Target, a bacterial N-acetyltransferase: MPYPIHHQEEDSKGAFYVEKLGQRIAEMTYSRTNASMIIIDHTDVDESLRGEGVGRQLLDALVAWARSSGTKVLPLCPFAKAQFGKDASIRDVLV

Starting nanobody, numbered sequentially along the chain: EVQLVESGGGVVQPGGSLRLSCVASRIIKGNKVMAWYRQTPGNQRDWLATITYGGETYYADSVKGRFTVSRDNAKNTVYLQMNSLRPEDTALYYCRDIKEDYWGQGTLVTVSS

Co-folded model of the target and the binder:
Amino acid sequence: MPYPIHHQEEDSKGAFYVEKLGQRIAEMTYSRTNASMIIIDHTDVDESLRGEGVGRQLLDALVAWARSSGTKVLPLCPFAKAQFGKDASIRDVLV
Amino acid sequence: EVQLVESGGGVVQPGGSLRLSCVASRIIKGNKVMAWYRQTPGNQRDWLATITYGGETYYADSVKGRFTVSRDNAKNTVYLQMNSLRPEDTALYYCRDIKEDYWGQGTLVTVSS
């Protein structure tokens, strides 16, 4: 399902997320440590989206944003950590 | 409400060492990610180090090899061991609970001959 990915940051917390009918059905959340660094702390994808690769789509959007904004990423959530472990092509944004 | 209290700051000569402590007033269940920052007058707080509840550590390039973060979860305490101190390490040092966004009041470190 081609849901657009949204990005929101308020104060030191942010998320990349997918909405359906005004509700977040998938999200990757982060906490900002400074102007140039974030920690990915959680990934949650509704069961109805399981198997559609939404978690990786959220990560890819986050990585693209991190590249364009000069932001470095510390992936502490298990899903994100595993993706960076499997894929050298996105490790350029790692702390 | 959780309070974070830093201690261990003081005056030290270049090349010296100090160990800072950060004590949380209550144990908070869950994944606590704690960090150390420092601040000089007129500047933003600079991130120095992060430690996860499980003990994984991460450092800013400026302090790698000189500073070590550790924790004692039984005492609700996080430590920052600072070695090979330089005058540019002079700052107010803060600990922070990253997820809950709590900060301590800071402890002053002065490195001067």

All structures and binding effects here come from computation, not measurement.

## Round 1: position 101

Does p.Asp101Glu confer improved recognition of the target?

Result: No; predicted recognition is essentially unaffected, so the starting design remains the baseline, the best design so far. The binder's Asp101, in CDR3, hydrogen-bonds to Ser12 in a target loop. Glutamate keeps the charge on a longer arm, but the variant's pose is too uncertain to tell whether the bond survives.

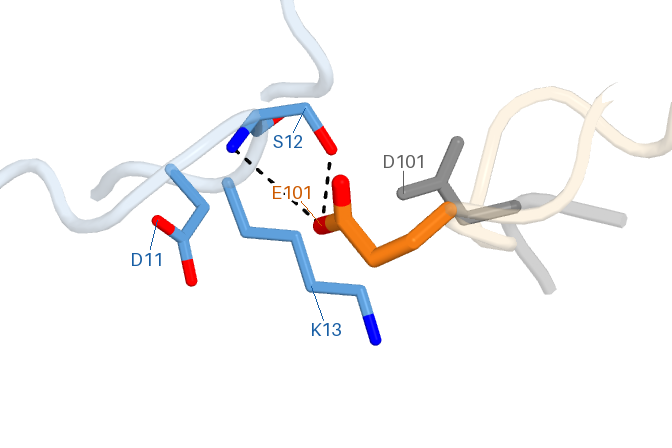
The p.Asp101Glu replacement beside target Asp11, Ser12 and Lys13, with the old side chain gray, the new one orange and target residues blue. Dashes in these pictures mark polar contacts in a single prediction; a bond that most other predictions lack is treated as absent in the text.

## Round 2: position 58

Does p.Tyr58Arg render the binder less effective at binding the target?

Result: Yes, it is predicted to be less effective, and the baseline stays. The binder's Tyr58, in CDR2, rests against target Leu74 and Leu76. The variant cannot be placed reliably, but a flexible, charged arginine is probably a poorer partner for two leucines than a flat aromatic ring.

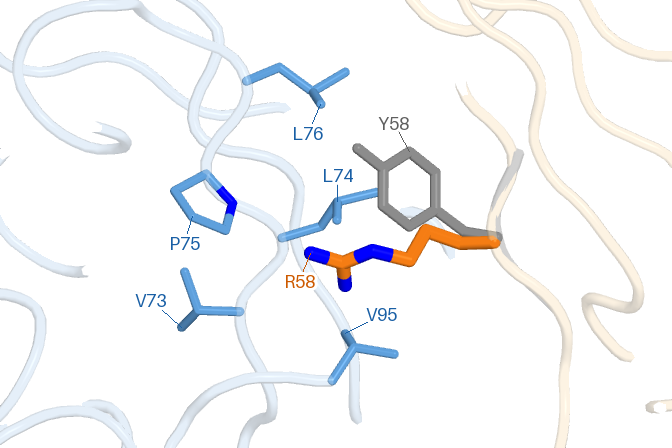
The p.Tyr58Arg variant laid onto the earlier design's pose, near target Leu74, Leu76 and Val95.

## Round 3: positions 96 and 100

Could you let me know whether p.Arg96Asn+p.Glu100Asp is likely to hurt the interaction?

Result: Yes, the prediction is that it does, and the pair is dropped. In the binder's CDR3, Arg96 hydrogen-bonds to the backbone of target Arg32, while Glu100 only grazes target Lys13. Asparagine may be too short to reach that backbone, though the new pose is uncertain and either replacement could contribute.

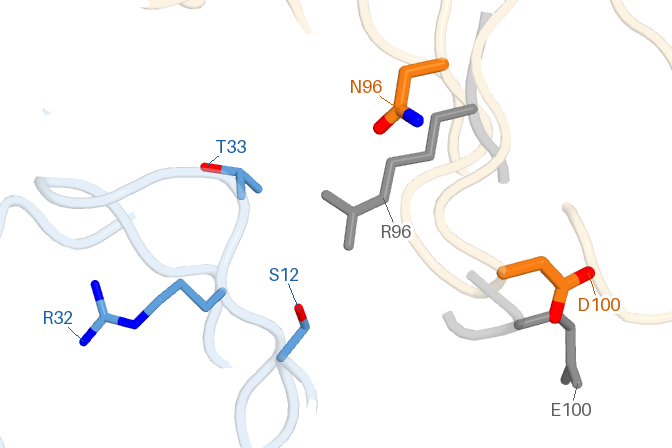
The p.Arg96Asn+p.Glu100Asp replacements with target Ser12, Arg32 and Thr33.

## Round 4: positions 32 and 98

For binding, is p.Lys32Glu+p.Ile98Gln an upgrade or a downgrade?

Result: Neither; it is a predicted sideways move, and the baseline holds. Binder position 32, in CDR1, makes no lasting contact with either charge. In CDR3, Ile98 lies against target Ile39 and forms a backbone hydrogen bond to target Lys13. Gln98 keeps the Ile39 contact, loses the Lys13 bond, and both touches and hydrogen-bonds to target Ser31. The binder's Lys99 also settles against target Asp41. These gains and losses may cancel.

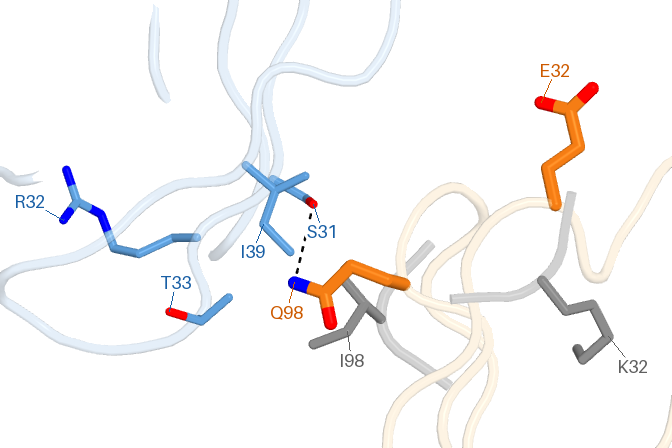
The p.Lys32Glu+p.Ile98Gln replacements with target Ser31, Arg32, Thr33 and Ile39.

## Round 5: positions 58 and 98

Hey, p.Tyr58Phe+p.Ile98Gln: good idea or bad idea for binding?

Result: Neither, really. Predicted binding holds steady, and neither replacement is kept. Phenylalanine retains the ring that meets target Leu74 and Leu76, while glutamine offers a polar group beside target Ile39. With no dependable pose, it is unclear whether both are harmless or one offsets the other.

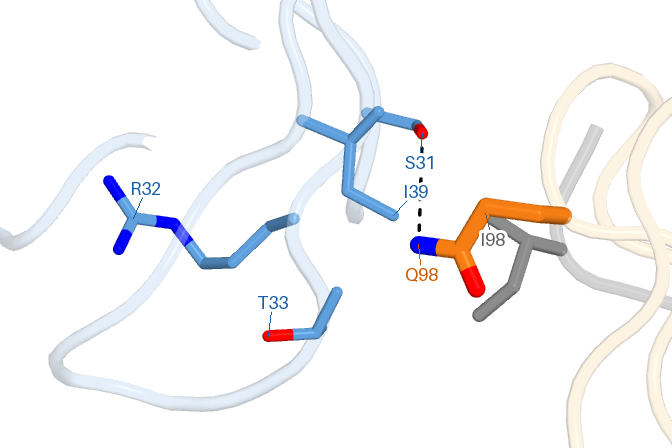
The p.Ile98Gln replacement with target Ser31, Arg32, Thr33 and Ile39.

## Round 6: position 30

Does p.Gly30Lys improve recognition of the target?

Result: No; computed recognition stays about the same, as does the baseline. The binder's Gly30, in CDR1, has no consistent contact with the target. The added lysine may simply face solvent, although the variant's placement is unresolved.

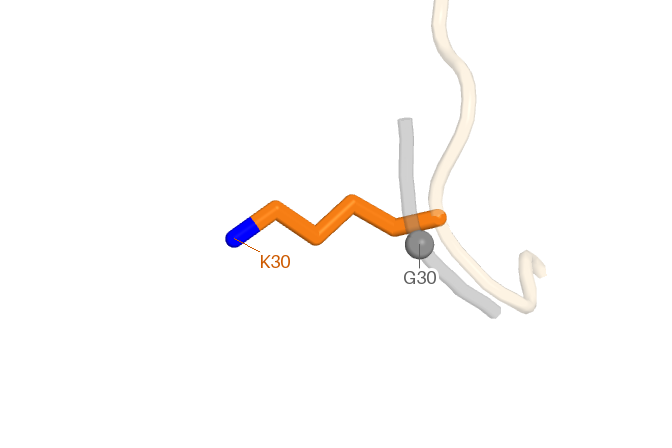
The p.Gly30Lys replacement, with no target residue close enough to be drawn.

## Round 7: position 58

Does p.Tyr58Asp make the binder less effective?

Result: Yes, it is expected to bind less well and is set aside. No reliable pose emerges, but a short, charged aspartate is unlikely to cover target Leu74 and Leu76 as the ring does. Both charges now fare poorly here, suggesting a need for nonpolar surface.

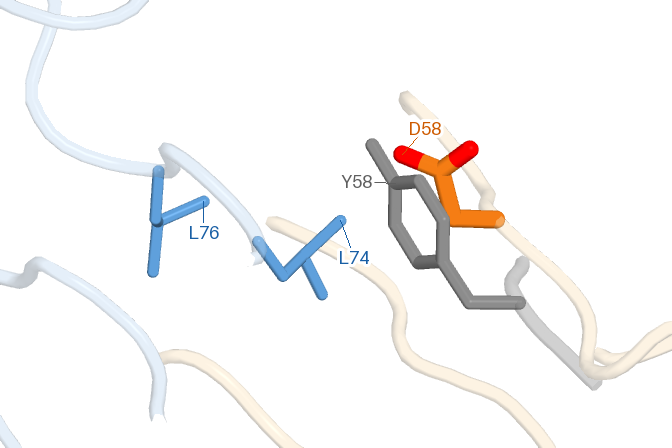
The p.Tyr58Asp replacement with target Leu74 and Leu76.

## Round 8: positions 58 and 96

Is p.Tyr58Asp+p.Arg96Glu likely to hurt the interaction with the target?

Result: Yes, the modelled interaction suffers, and the baseline is unchanged. The binder gives up both its ring against target Leu74 and Leu76 and its hydrogen-bond donor to the target's Arg32 backbone. The new contacts are uncertain, and since p.Tyr58Asp is unfavorable alone, the cost of Glu96 cannot be separated out.

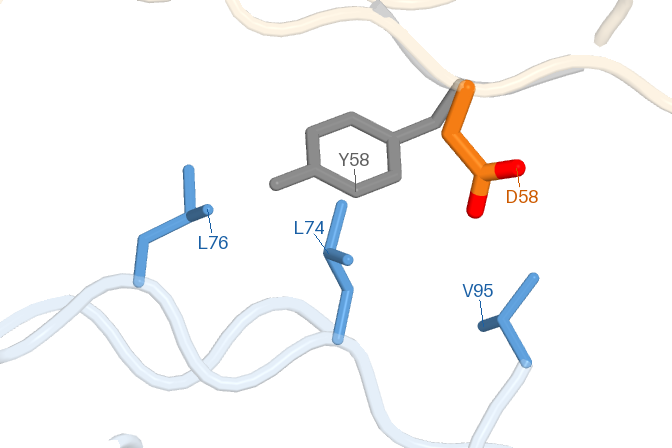
The p.Tyr58Asp replacement near target Leu74, Leu76 and Val95, with the variant laid onto the earlier design's pose.

## Round 9: positions 33 and 58

Is the p.Val33Ser+p.Tyr58Trp variant an upgrade or a downgrade?

Result: A predicted downgrade, so it goes no further. The binder's Val33, in CDR1, joins Tyr58 in contacting target Leu76. Serine offers less nonpolar surface, and tryptophan may be too bulky beside the target's leucines. Without a trustworthy pose, either explanation is possible.

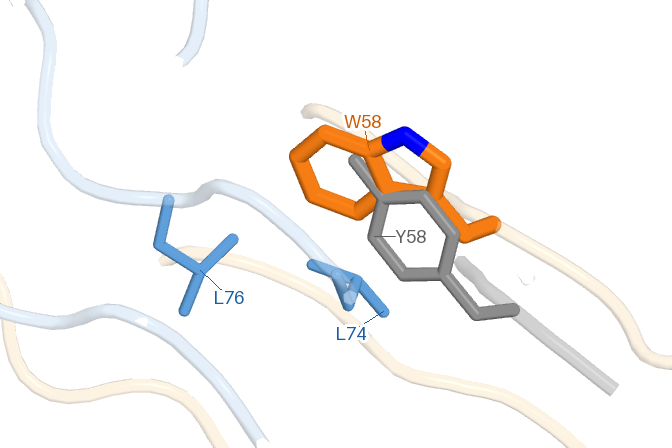
The p.Tyr58Trp replacement with target Leu74 and Leu76.

## Round 10: positions 56 and 58

What about p.Glu56Tyr+p.Tyr58Phe: good idea or bad idea?

Result: Predicted binding drops, and the baseline stands. The binder's Glu56, in CDR2, forms a salt bridge with Lys81 on a target helix, which tyrosine cannot reproduce. Phe58 keeps a ring for target Leu74 and Leu76 and appears in a neutral pair in round 5. That casts suspicion on Tyr56, but the pose is uncertain and neither replacement is tested alone.

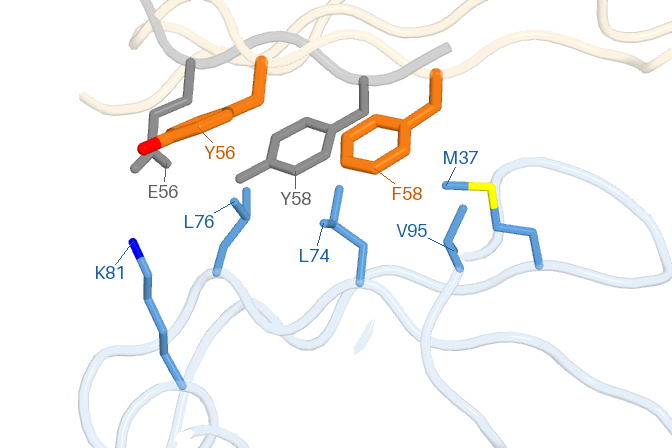
The p.Glu56Tyr+p.Tyr58Phe replacements with target Met37, Leu74, Leu76, Lys81 and Val95.

## Round 11: positions 32 and 56

Does p.Lys32Glu+p.Glu56Thr confer better recognition?

Result: No; recognition is predicted to be much the same, and the pair is not adopted. The binder's Lys32 has no stable contact to lose, but threonine at 56 removes the charge that pairs with target Lys81. Although the new pose is unclear, this suggests that the salt bridge is dispensable and that its loss alone does not explain round 10.

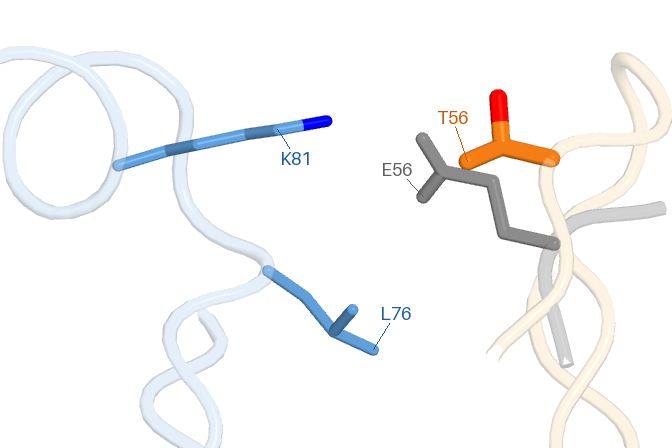
The p.Glu56Thr replacement with target Leu76 and Lys81.

## Round 12: positions 54 and 99

Does p.Gly54Asp+p.Lys99Leu render the binder less effective?

Result: No, it is predicted to be more effective, and it becomes the baseline. Binder position 54, in CDR2, makes no regular contact before or after. In CDR3, Leu99 preserves the backbone hydrogen bond that Lys99 makes to target Lys13 and adds packing against target Asp41. Leucine may fit that strand surface better, or removing a positive charge near Lys13 may help. Asp54 arrives with it, however, so the credit cannot be divided.

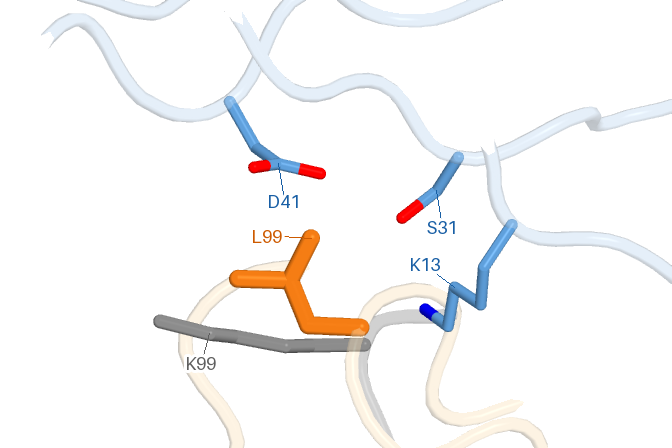
The p.Lys99Leu replacement with target Lys13, Ser31 and Asp41.

## Round 13: positions 33 and 98

Could you tell me whether p.Val33Trp+p.Ile98Thr is likely to hurt the interaction?

Result: Yes, it is predicted to hurt badly, so the round 12 design remains the baseline. The binder's Val33 sits against target Leu76, where a much larger tryptophan could crowd the interface. Threonine at 98 offers less surface to target Ile39 than isoleucine does. The variant has no convincing pose, so both explanations are tentative.

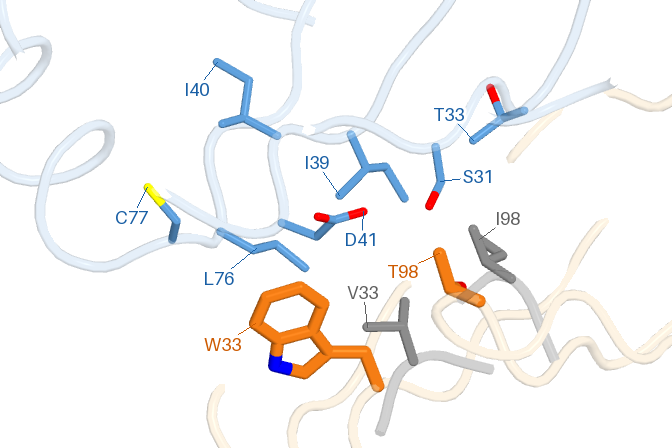
The p.Val33Trp+p.Ile98Thr replacements amid target Ser31, Thr33, Ile39, Asp41 and Leu76.

## Round 14: positions 28 and 52

For binding, is p.Ile28Thr+p.Thr52Leu an upgrade or a downgrade?

Result: A predicted upgrade, and both replacements enter the baseline. Binder position 28, in CDR1, has no persistent contact either way. In CDR2, Thr52 lies against target Leu76, whereas Leu52 merely brushes target Leu74. The binder's framework Tyr37 also stops packing against target Thr33. These contacts do not explain the gain.

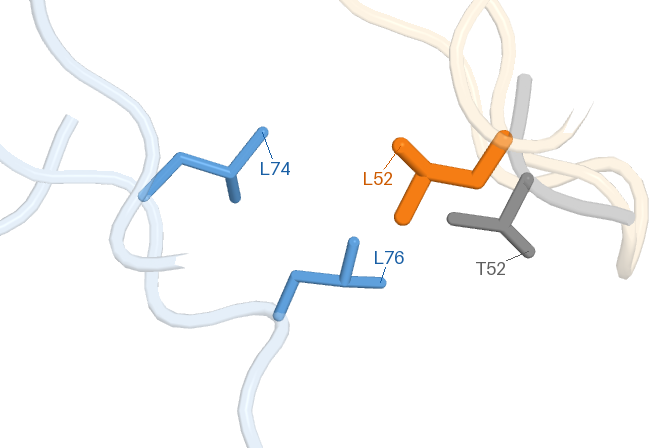
The p.Thr52Leu replacement with target Leu74 and Leu76.

## Round 15: positions 58 and 98

Hey, p.Tyr58Glu+p.Ile98Leu: good idea or bad idea for binding?

Result: Predicted binding drops sharply, and the round 14 design stays. In this baseline, the binder's Tyr58 contacts target Leu74 and Val95. Glu58 loses Leu74 and puts a charge against the nonpolar Met37 and Val95. Leu98 keeps isoleucine's contacts with target Thr33 and Ile39 and adds Ser31, but loses the backbone hydrogen bond to target Lys13. Both changes could be costly, and the first echoes the earlier charged residues at 58.

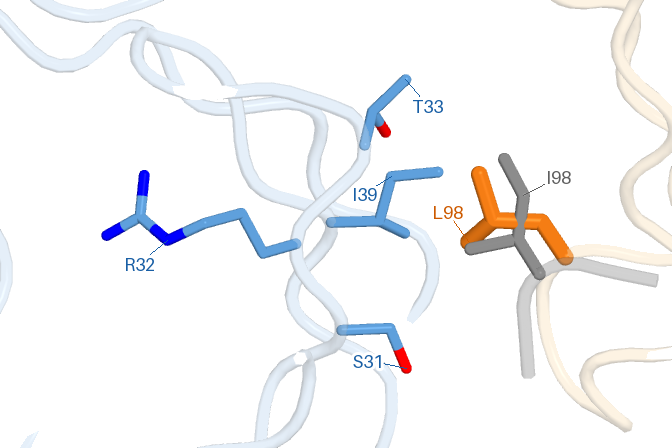
The p.Ile98Leu replacement with target Ser31, Arg32, Thr33 and Ile39.

## Round 16: position 96

Does p.Arg96Gln confer improved recognition of the target?

Result: No, predicted recognition worsens greatly, and arginine is retained. The binder's Arg96 now hydrogen-bonds to both target Ser12 and the backbone of target Arg32. The variant's pose is unsettled, but the shorter, neutral glutamine probably cannot bridge them. This lone replacement shows the importance of Arg96, which rounds 3 and 8 could only suggest.

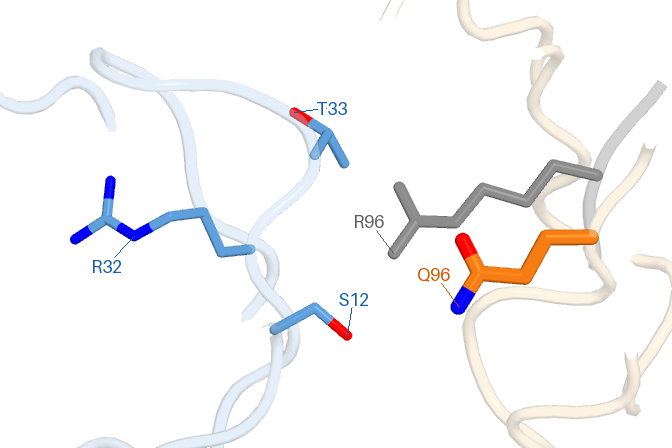
The p.Arg96Gln replacement with target Ser12, Arg32 and Thr33.

## Round 17: position 98

Does p.Ile98Gln render the binder less effective at binding the target?

Result: No, it is predicted to be far more effective, and it becomes the baseline. The binder's Ile98 packs against target Thr33 and Ile39, with a backbone hydrogen bond to target Lys13. Gln98 keeps that bond and adds another from its backbone to target Ser31. It leaves Ile39 to nestle against Ser31 and Thr33, hydrogen-bonding to both side chains and to the Ser31 backbone.

An amide that both donates and accepts hydrogen bonds seems well matched to this hydroxyl-bearing strand. The same replacement appears in neutral pairs in rounds 4 and 5, so its benefit may depend on the newer baseline, or its partners may have masked it.

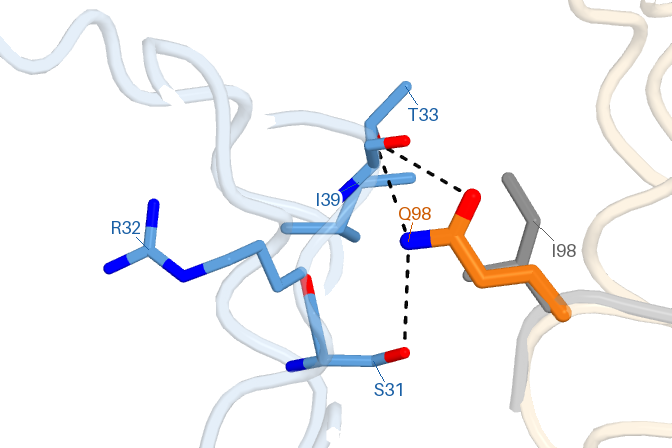
The p.Ile98Gln replacement with target Ser31, Arg32, Thr33 and Ile39.

## What the predictions favor

The best design carries p.Ile28Thr+p.Thr52Leu+p.Gly54Asp+p.Ile98Gln+p.Lys99Leu. It has a confidently modelled interface and is predicted to bind far better than the start.

Its sequence: EVQLVESGGGVVQPGGSLRLSCVASRITKGNKVMAWYRQTPGNQRDWLATILYDGETYYADSVKGRFTVSRDNAKNTVYLQMNSLRPEDTALYYCRDQLEDYWGQGTLVTVSS

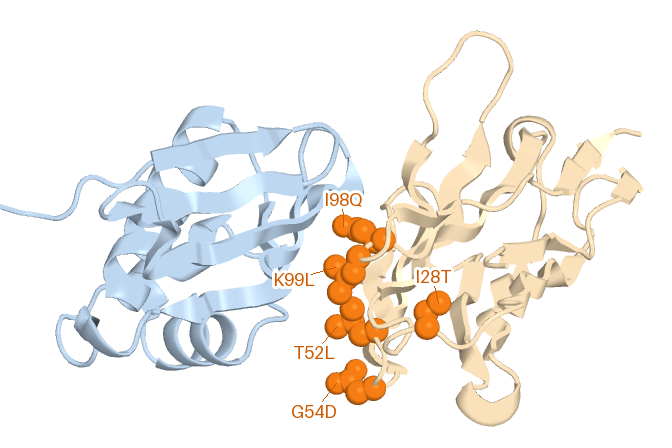
The final complex, with the target pale blue, the binder pale orange and side chains that differ from the start as orange spheres.

The predictions favor a CDR3 that hydrogen-bonds to the target's Ser12, Lys13 and Ser31 to Thr33. The clearest preferences are a long donor, arginine, at binder position 96 and an amide, glutamine, at 98. Beside them, Leu99 holds target Lys13 through its backbone and rests on target Asp41, while Asp101 bonds to target Ser12. Glutamate also appears acceptable at 101.

Around this polar center, the binder needs nonpolar cover: a tyrosine-sized ring at 58 for target Leu74, and probably a compact side chain at 33, where valine now meets target Ile39. The framework contributes too, though it is never varied: Tyr37 hydrogen-bonds to the target's Thr33 backbone, and Trp47 lies against target Thr33 and Met37. The salt bridge to target Lys81 appears optional.

The predictions argue against a charge at binder position 58 or a shorter side chain at 96. On the weaker evidence of paired replacements, they also discourage serine or tryptophan at 33, tyrosine at 56, tryptophan at 58, and threonine or leucine at 98.